The target is a DUF493 domain-containing protein from unclassified Desulfuromonas.

Target sequence: MMSKGDELLDFPCDYMFKAVGPAAIDEQFQQRVIAAVRRVVDVPVDGVKLRESSGKAYLAVTVLVRLVNRDQLERIYAELRGLEGLKFLL

Starting nanobody (VHH) sequence: QVQLQESGGGLVQPGGSLRLSCIASGRTSSLATMGWFRQVPGKERTFVSGINFDDDSTYYVNSVKGRFTISRDRAKNTVYLQMNSLKPEDTAVYYCAALDPERYRAYWGQGTQVTVSS

Computed backbone of the complex, before any changes:
Amino acid sequence: MMSKGDELLDFPCDYMFKAVGPAAIDEQFQQRVIAAVRRVVDVPVDGVKLRESSGKAYLAVTVLVRLVNRDQLERIYAELRGLEGLKFLL
Amino acid sequence: QVQLQESGGGLVQPGGSLRLSCIASGRTSSLATMGWFRQVPGKERTFVSGINFDDDSTYYVNSVKGRFTISRDRAKNTVYLQMNSLKPEDTAVYYCAALDPERYRAYWGQGTQVTVSS
Repeated sequence: MMSKGDELLDFPCDYMFKAVGPAAIDEQFQQRVIAAVRRVVDVPVDGVKLRESSGKAYLAVTVLVRLVNRDQLERIYAELRGLEGLKFLL
Repeated sequence: QVQLQESGGGLVQPGGSLRLSCIASGRTSSLATMGWFRQVPGKERTFVSGINFDDDSTYYVNSVKGRFTISRDRAKNTVYLQMNSLKPEDTAVYYCAALDPERYRAYWGQGTQVTVSS
């Protein structure tokens, strides 16, 4: 057995994605993040948190979801990495 | 797998400075981004600063712009957060984070406490 943070994920599990992009009045980045995750898994209403930077330049979108296998994890990261406006992804 | 190890936290007076370090070890060659988040007890972690390894572009939450600077030492697999003009509202546990897009994984450090008080 290896002590590896990422290799200790036992599915199903709760997993937190964090995406940072432009803060927009029309919430376009937020909607794109939520839609990207929803293409793969259900996103409950209370699983989304938003934090704007002071001065409203950037928006951090946190999406907490339940993943049942590694394929879902990989597909979500692939969807998020392709998002228009993405500045930082975890 | 990647392990992240933060250091440099501590107790400092308002207006003081601290430099946080985050050393990445293990299979680090495909890391694409690293950054800092902070957390106050009972609240969620919030973004502080990040750096993209592709082009070294940097991002900051507005409350720290001009006071904090993120940088990296590519040779040491280390990312730094220079924190100047510290305020009591900067008090938090600071977490280093990194993304490996080839392994579809984000990694987090264990956190380092920063306390700013008189």

All structures and effects on binding described here are computed predictions, not measurements.

## Variant 1

The substitution A106E in CDR3 (numbered sequentially along the chain) ranks worse than the starting nanobody, which remains the parent sequence, meaning the best design so far. A methyl group gives way to a longer, negatively charged side chain. Neither nanobody is placed reliably on the target, so contacts cannot explain the result.

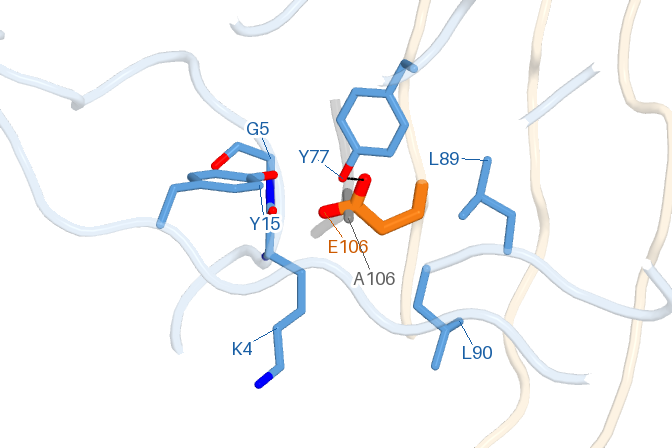
Binder substitution A106E with target Tyr15, Tyr77, Leu89 and Leu90; the old side chain is gray, the new one orange and target residues blue. These views use one predicted model apiece and draw its polar contacts as dashes; the description keeps to bonds found in a majority of the models.

## Variant 2

Combining A106N and Y107K in CDR3 weakens the modelled interaction. The pair adds a polar amide and exchanges an aromatic ring for a flexible cation. The binding geometry stays uncertain, and the two effects cannot be separated.

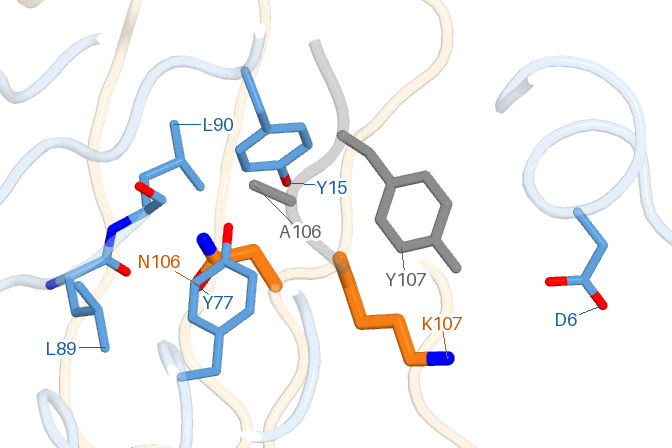
A106N and Y107K with target Asp6, Tyr15, Tyr77, Leu89 and Leu90.

## Variant 3

G35R in CDR1 together with R105E in CDR3 is disfavored by the calculation. One puts a large cation where there was no side chain, and the other reverses a charge. Without a dependable complex, neither can be tied to an interaction.

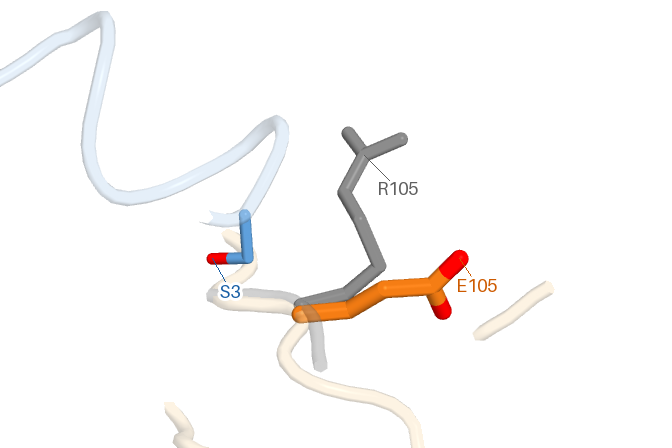
R105E with target Ser3, the parent superimposed on the variant's pose.

## Variant 4

With L99I in CDR3, the nanobody ranks worse. Isoleucine keeps the size and hydrophobicity of leucine but branches closer to the backbone. Shape may therefore matter here, although the docking is too uncertain to show how.

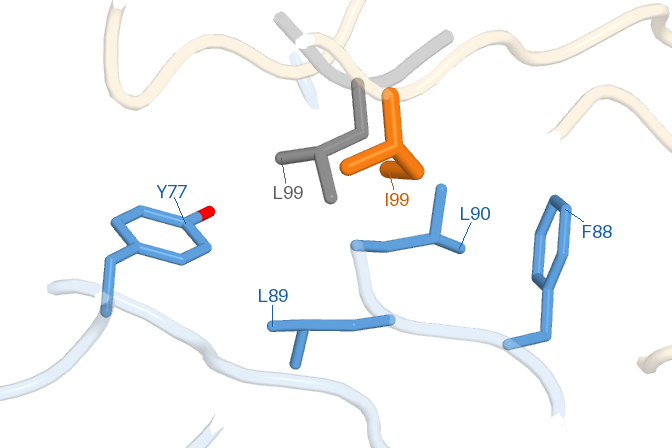
L99I with target Tyr77, Phe88, Leu89 and Leu90.

## Variant 5

G50W in CDR2 gives a weaker modelled interaction. The smallest residue becomes the largest, which demands room and restricts the backbone. No trustworthy placement emerges to show whether the indole meets the target.

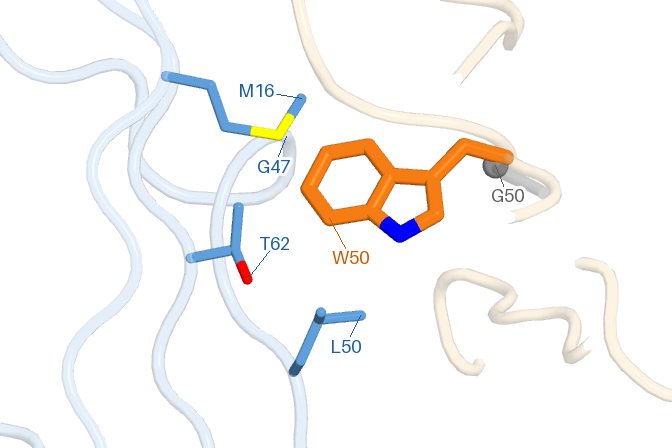
G50W with target Met16, Gly47, Leu50 and Thr62, the parent overlaid on the new pose.

## Variant 6

The pair Y59M in CDR2 and A97E in CDR3 ranks below the parent sequence. A flexible thioether replaces a phenol ring, and a carboxylate replaces a methyl group at the base of CDR3. The interface remains unresolved, and either change could be responsible.

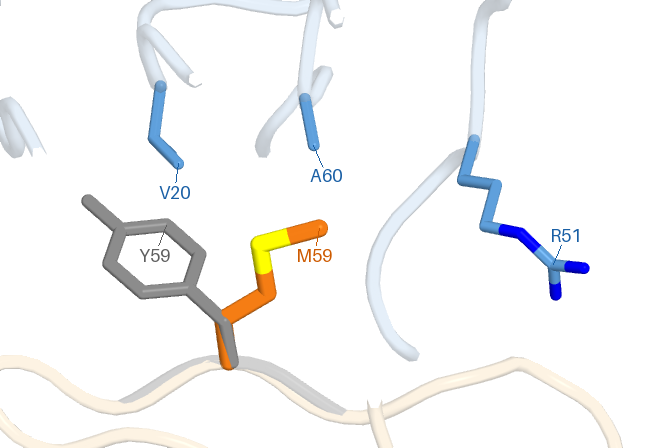
Y59M with target Val20, Arg51 and Ala60, the parent overlaid on the new pose.

## Variant 7

Y104L in CDR3 is disfavored. Leucine retains nonpolar bulk while giving up the aromatic ring and its hydroxyl. Neither residue has well-defined target partners in this comparison, leaving the cause open.

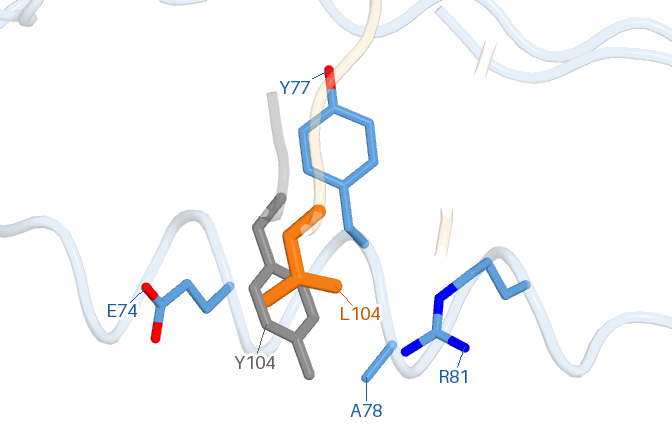
Y104L with target Glu74, Tyr77, Ala78 and Arg81.

## Variant 8

When G50V is introduced in CDR2, the modelled interaction gets weaker. Valine is much smaller than tryptophan, yet both rank below glycine. This suggests that the position tolerates added bulk poorly, though no reliable geometry supports the inference.

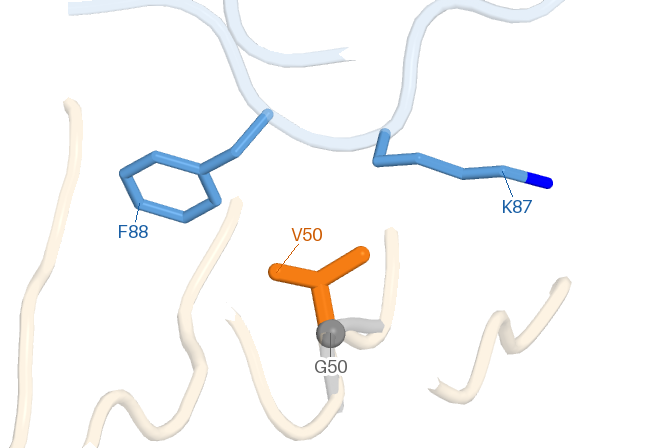
G50V with target Lys87 and Phe88, the parent overlaid on the new pose.

## Variant 9

A106L with Y107F ranks worse. These neighboring CDR3 positions become more hydrophobic, one by gaining a branched chain and the other by losing a hydroxyl. The added nonpolar character does not settle the nanobody into a defined orientation.

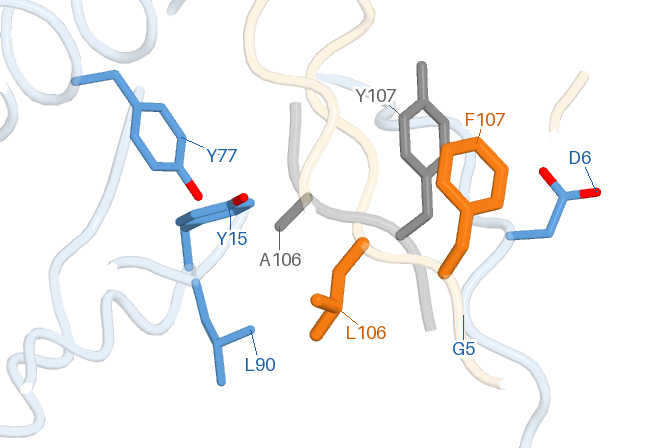
A106L and Y107F with target Gly5, Asp6, Tyr15, Tyr77 and Leu90.

## Variant 10

T33E in CDR1 weakens the modelled interaction. A short, neutral side chain that can donate a hydrogen bond becomes a longer, acidic one. The complex is too poorly defined to distinguish an effect of charge from one of size.

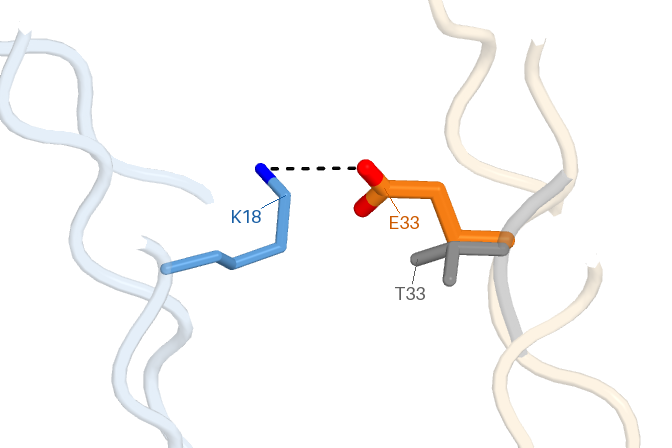
T33E with target Lys18, the parent overlaid on the new pose.

## Variant 11

T33V, at the same position, is disfavored by the calculation. Valine nearly matches threonine in shape but has a methyl in place of the hydroxyl. That hydroxyl may therefore be useful, although this comparison identifies no credible partner for it.

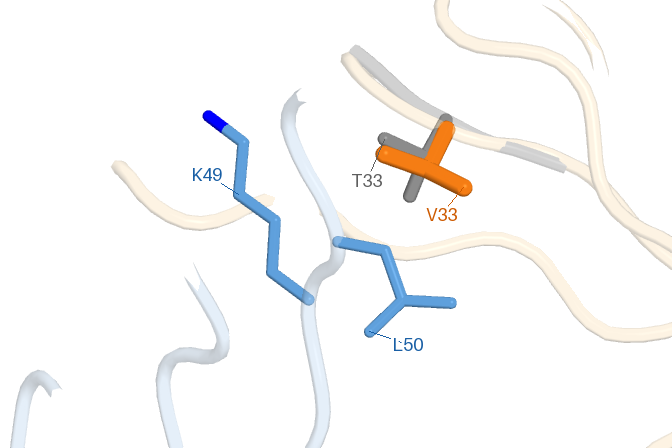
T33V with target Lys49 and Leu50, the parent overlaid on the new pose.

## Variant 12

Introducing A98M and Y107K in CDR3 lowers the ranking, and the placement remains doubtful. Methionine adds bulk at one end of the loop, while lysine replaces a ring at the other. Both variants containing Y107K rank worse, but neither isolates it.

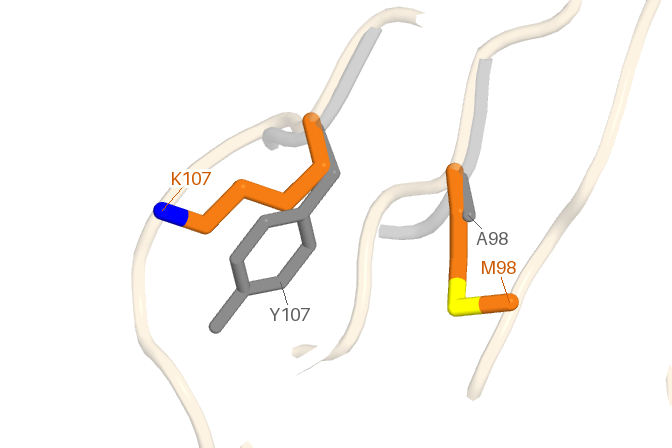
A98M and Y107K, the parent overlaid on the new pose, with no target residue near enough to draw.

## Variant 13

With T33I in CDR1, the modelled interaction gets weaker. Isoleucine keeps the branching of threonine but is larger and nonpolar. All three replacements of Thr33 remove its hydroxyl, a plausible common cause that these uncertain structures cannot confirm.

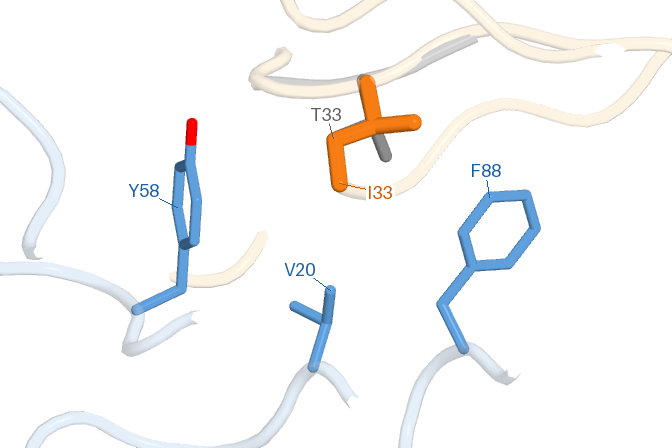
T33I with target Val20, Tyr58 and Phe88, the parent overlaid on the new pose.

## Variant 14

Y59W in CDR2 ranks worse than the parent sequence. The position stays aromatic, with a broader ring system and no hydroxyl. No firm contacts are available to account for the preference for tyrosine.

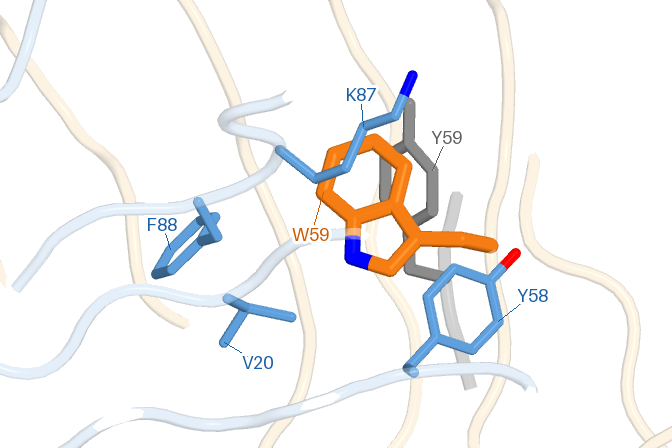
Y59W with target Val20, Tyr58, Lys87 and Phe88.

## Variant 15

The CDR3 combination of A97L and L99V is disfavored. It redistributes hydrophobic volume, enlarging position 97 and shortening position 99. The binding mode is undetermined, so neither crowding nor lost packing can be established.

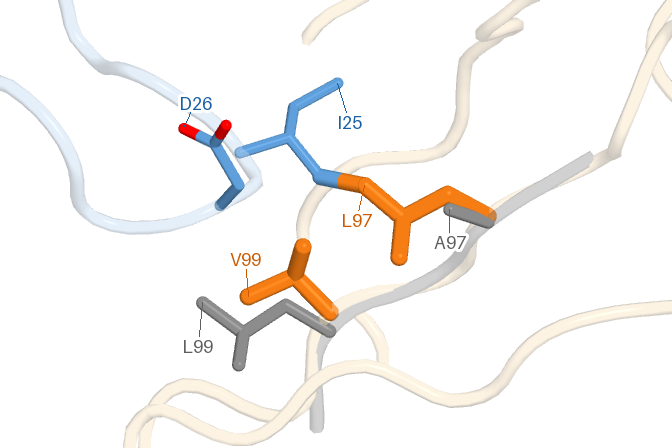
A97L and L99V with target Ile25 and Asp26, the parent overlaid on the new pose.

## Variant 16

L99T and Y104M together weaken the modelled interaction, again without a convincing placement. CDR3 trades leucine for a smaller polar residue and tyrosine for a flexible nonpolar one. Every variant replacing Leu99 ranks worse, although only L99I tests that position alone.

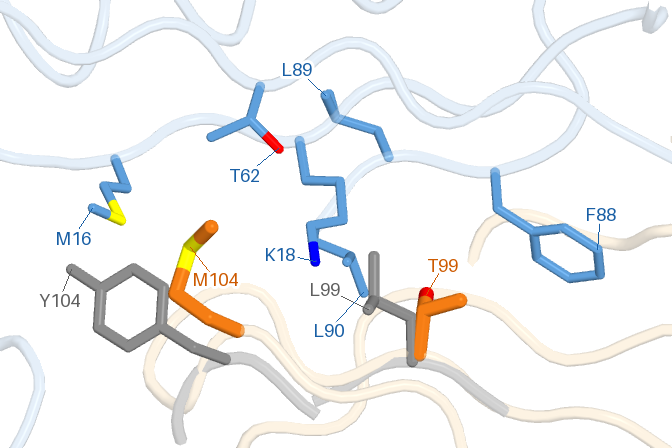
L99T and Y104M with target Met16, Lys18, Phe88, Leu89 and Leu90, the parent overlaid on the new pose.

## Variant 17

P101G with A106H, both in CDR3, ranks far better, and this variant becomes the parent sequence. The nanobody now adopts a defined position on the target. Its His106 hydrogen-bonds to target Tyr15 and Tyr77 and rests against Tyr15 and Leu90, linking strand residues to a helix. An imidazole plausibly suits this site because it offers both a flat packing surface and polar nitrogens, a combination absent from alanine, glutamate, asparagine and leucine.

Binder Gly101 makes no persistent contact with the target. Replacing proline with glycine may free the loop to present His106, but the substitutions arrive together and neither can be given sole credit.

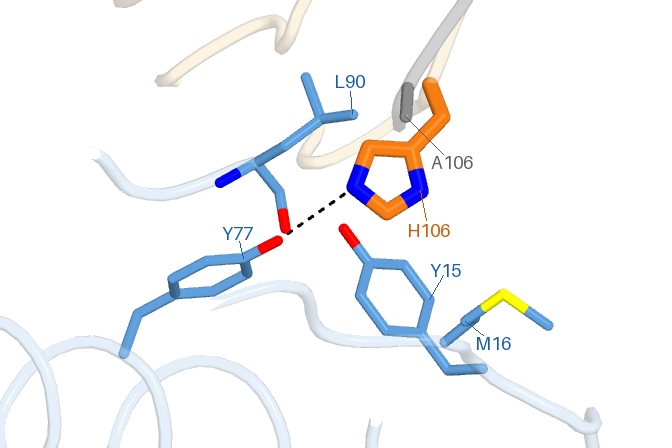
A106H with target Tyr15, Met16, Tyr77 and Leu90, the previous parent overlaid on the new pose.

## Variant 18

R105D in CDR3 is disfavored relative to the new parent sequence, so Arg105 is retained. The arginine lies against Leu9 in a target loop. Aspartate gives up that contact and forms a salt bridge with target Arg70, while the nanobody shifts and its Arg103 comes close to the same positive residue. The new ion pair apparently does not compensate for lost nonpolar packing and possible repulsion between the arginines.

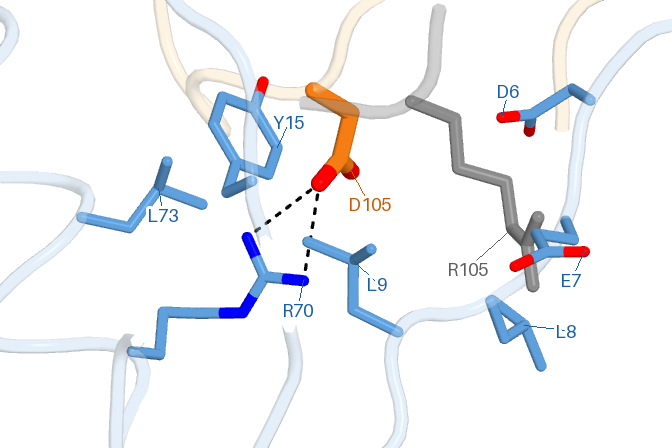
R105D with target Asp6, Glu7, Leu8, Leu9, Tyr15, Arg70 and Leu73.

## Variant 19

With Y104P in CDR3, the modelled interaction gets stronger, and the substitution is kept. Tyr104 lies across the target's helical residues Arg70, Leu73, Glu74 and Tyr77, with a backbone hydrogen bond to Tyr15. Pro104 retains the packing against Glu74 and Tyr77, and its backbone bonds to Arg70 instead.

Elsewhere, binder Leu99 gains contact with target Leu89, and His106 gains a backbone hydrogen bond to target Tyr15 while losing its bond to Tyr77. Binder Val61 leaves target Ser53, and binder Arg103 approaches the like-charged Arg70. Proline may hold the loop in a shape that fits better overall despite these costs. Leucine and methionine would impose no such restraint, although they are tested only in the starting background.

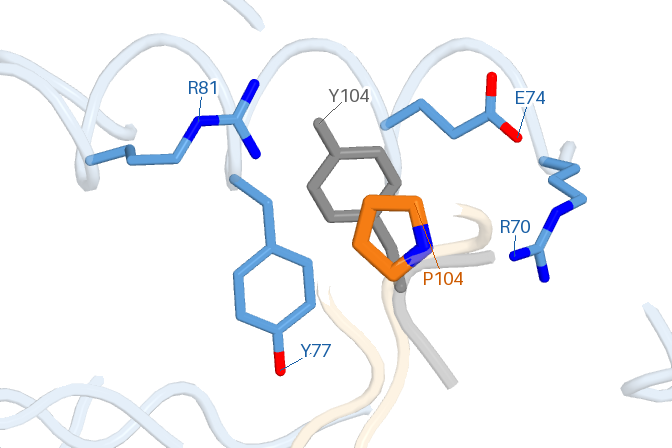
Y104P with target Arg70, Glu74, Tyr77 and Arg81, the previous parent overlaid on the new pose.

## Final design and target preferences

The best design is variant 19, carrying P101G, Y104P and A106H. It ranks far better than the starting nanobody, and its interface is predicted with moderate confidence.

Final sequence: QVQLQESGGGLVQPGGSLRLSCIASGRTSSLATMGWFRQVPGKERTFVSGINFDDDSTYYVNSVKGRFTISRDRAKNTVYLQMNSLKPEDTAVYYCAALDGERPRHYWGQGTQVTVSS

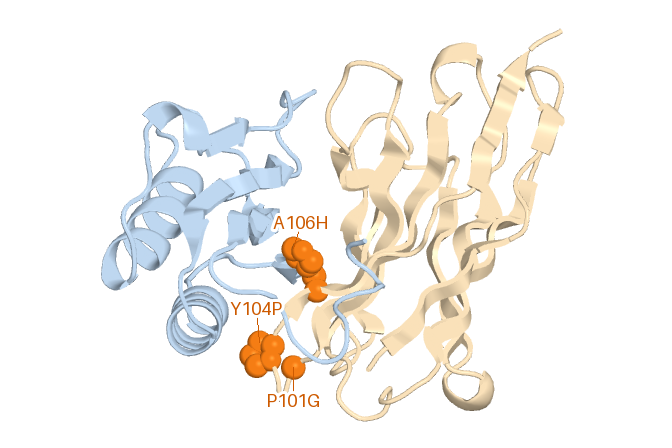
The final complex, with the target pale blue, the binder pale orange and side chains that differ from the start as orange spheres.

The predictions favor a binder that covers the target's nonpolar strand residues Phe88, Leu89 and Leu90 and reaches the helix bearing Arg70, Glu74 and Tyr77. In CDR3, they favor histidine at 106 together with glycine at 101, and a rigid proline at 104. His106 packs against target Tyr15 and Leu90 and hydrogen-bonds to Tyr15 and the Met16 backbone. Small Ala97 meets target Leu90, and hydrophobic Leu99 contacts Tyr77, Leu89 and Leu90. Two long binder side chains extend the interface: Arg103 forms a salt bridge with Glu74, and Arg105 lies against Leu9.

Outside CDR3, the aromatic framework residues Phe37, Phe47 and Trp108 together cover target Lys18, Val20, Phe88 and Leu90, while binder Tyr59 meets Tyr58 and Lys87. Short polar side chains at binder Thr33, Asn52 and Asn62 hydrogen-bond to the target backbone at Leu89, Lys87 and Ser54, respectively. Of these binder positions, only 33 and 59 are tested by substitution.

The calculation disfavors aspartate at 105 despite its salt bridge. In the starting background, where the geometry is uncertain, it also disfavors losing the Thr33 hydroxyl, enlarging Gly50, and placing tryptophan at 59, isoleucine at 99, leucine at 104 or glutamate at 106. Overall, the predictions favor a CDR3 shaped to combine packing with hydrogen bonds over one that simply gains negative charge or hydrophobic bulk.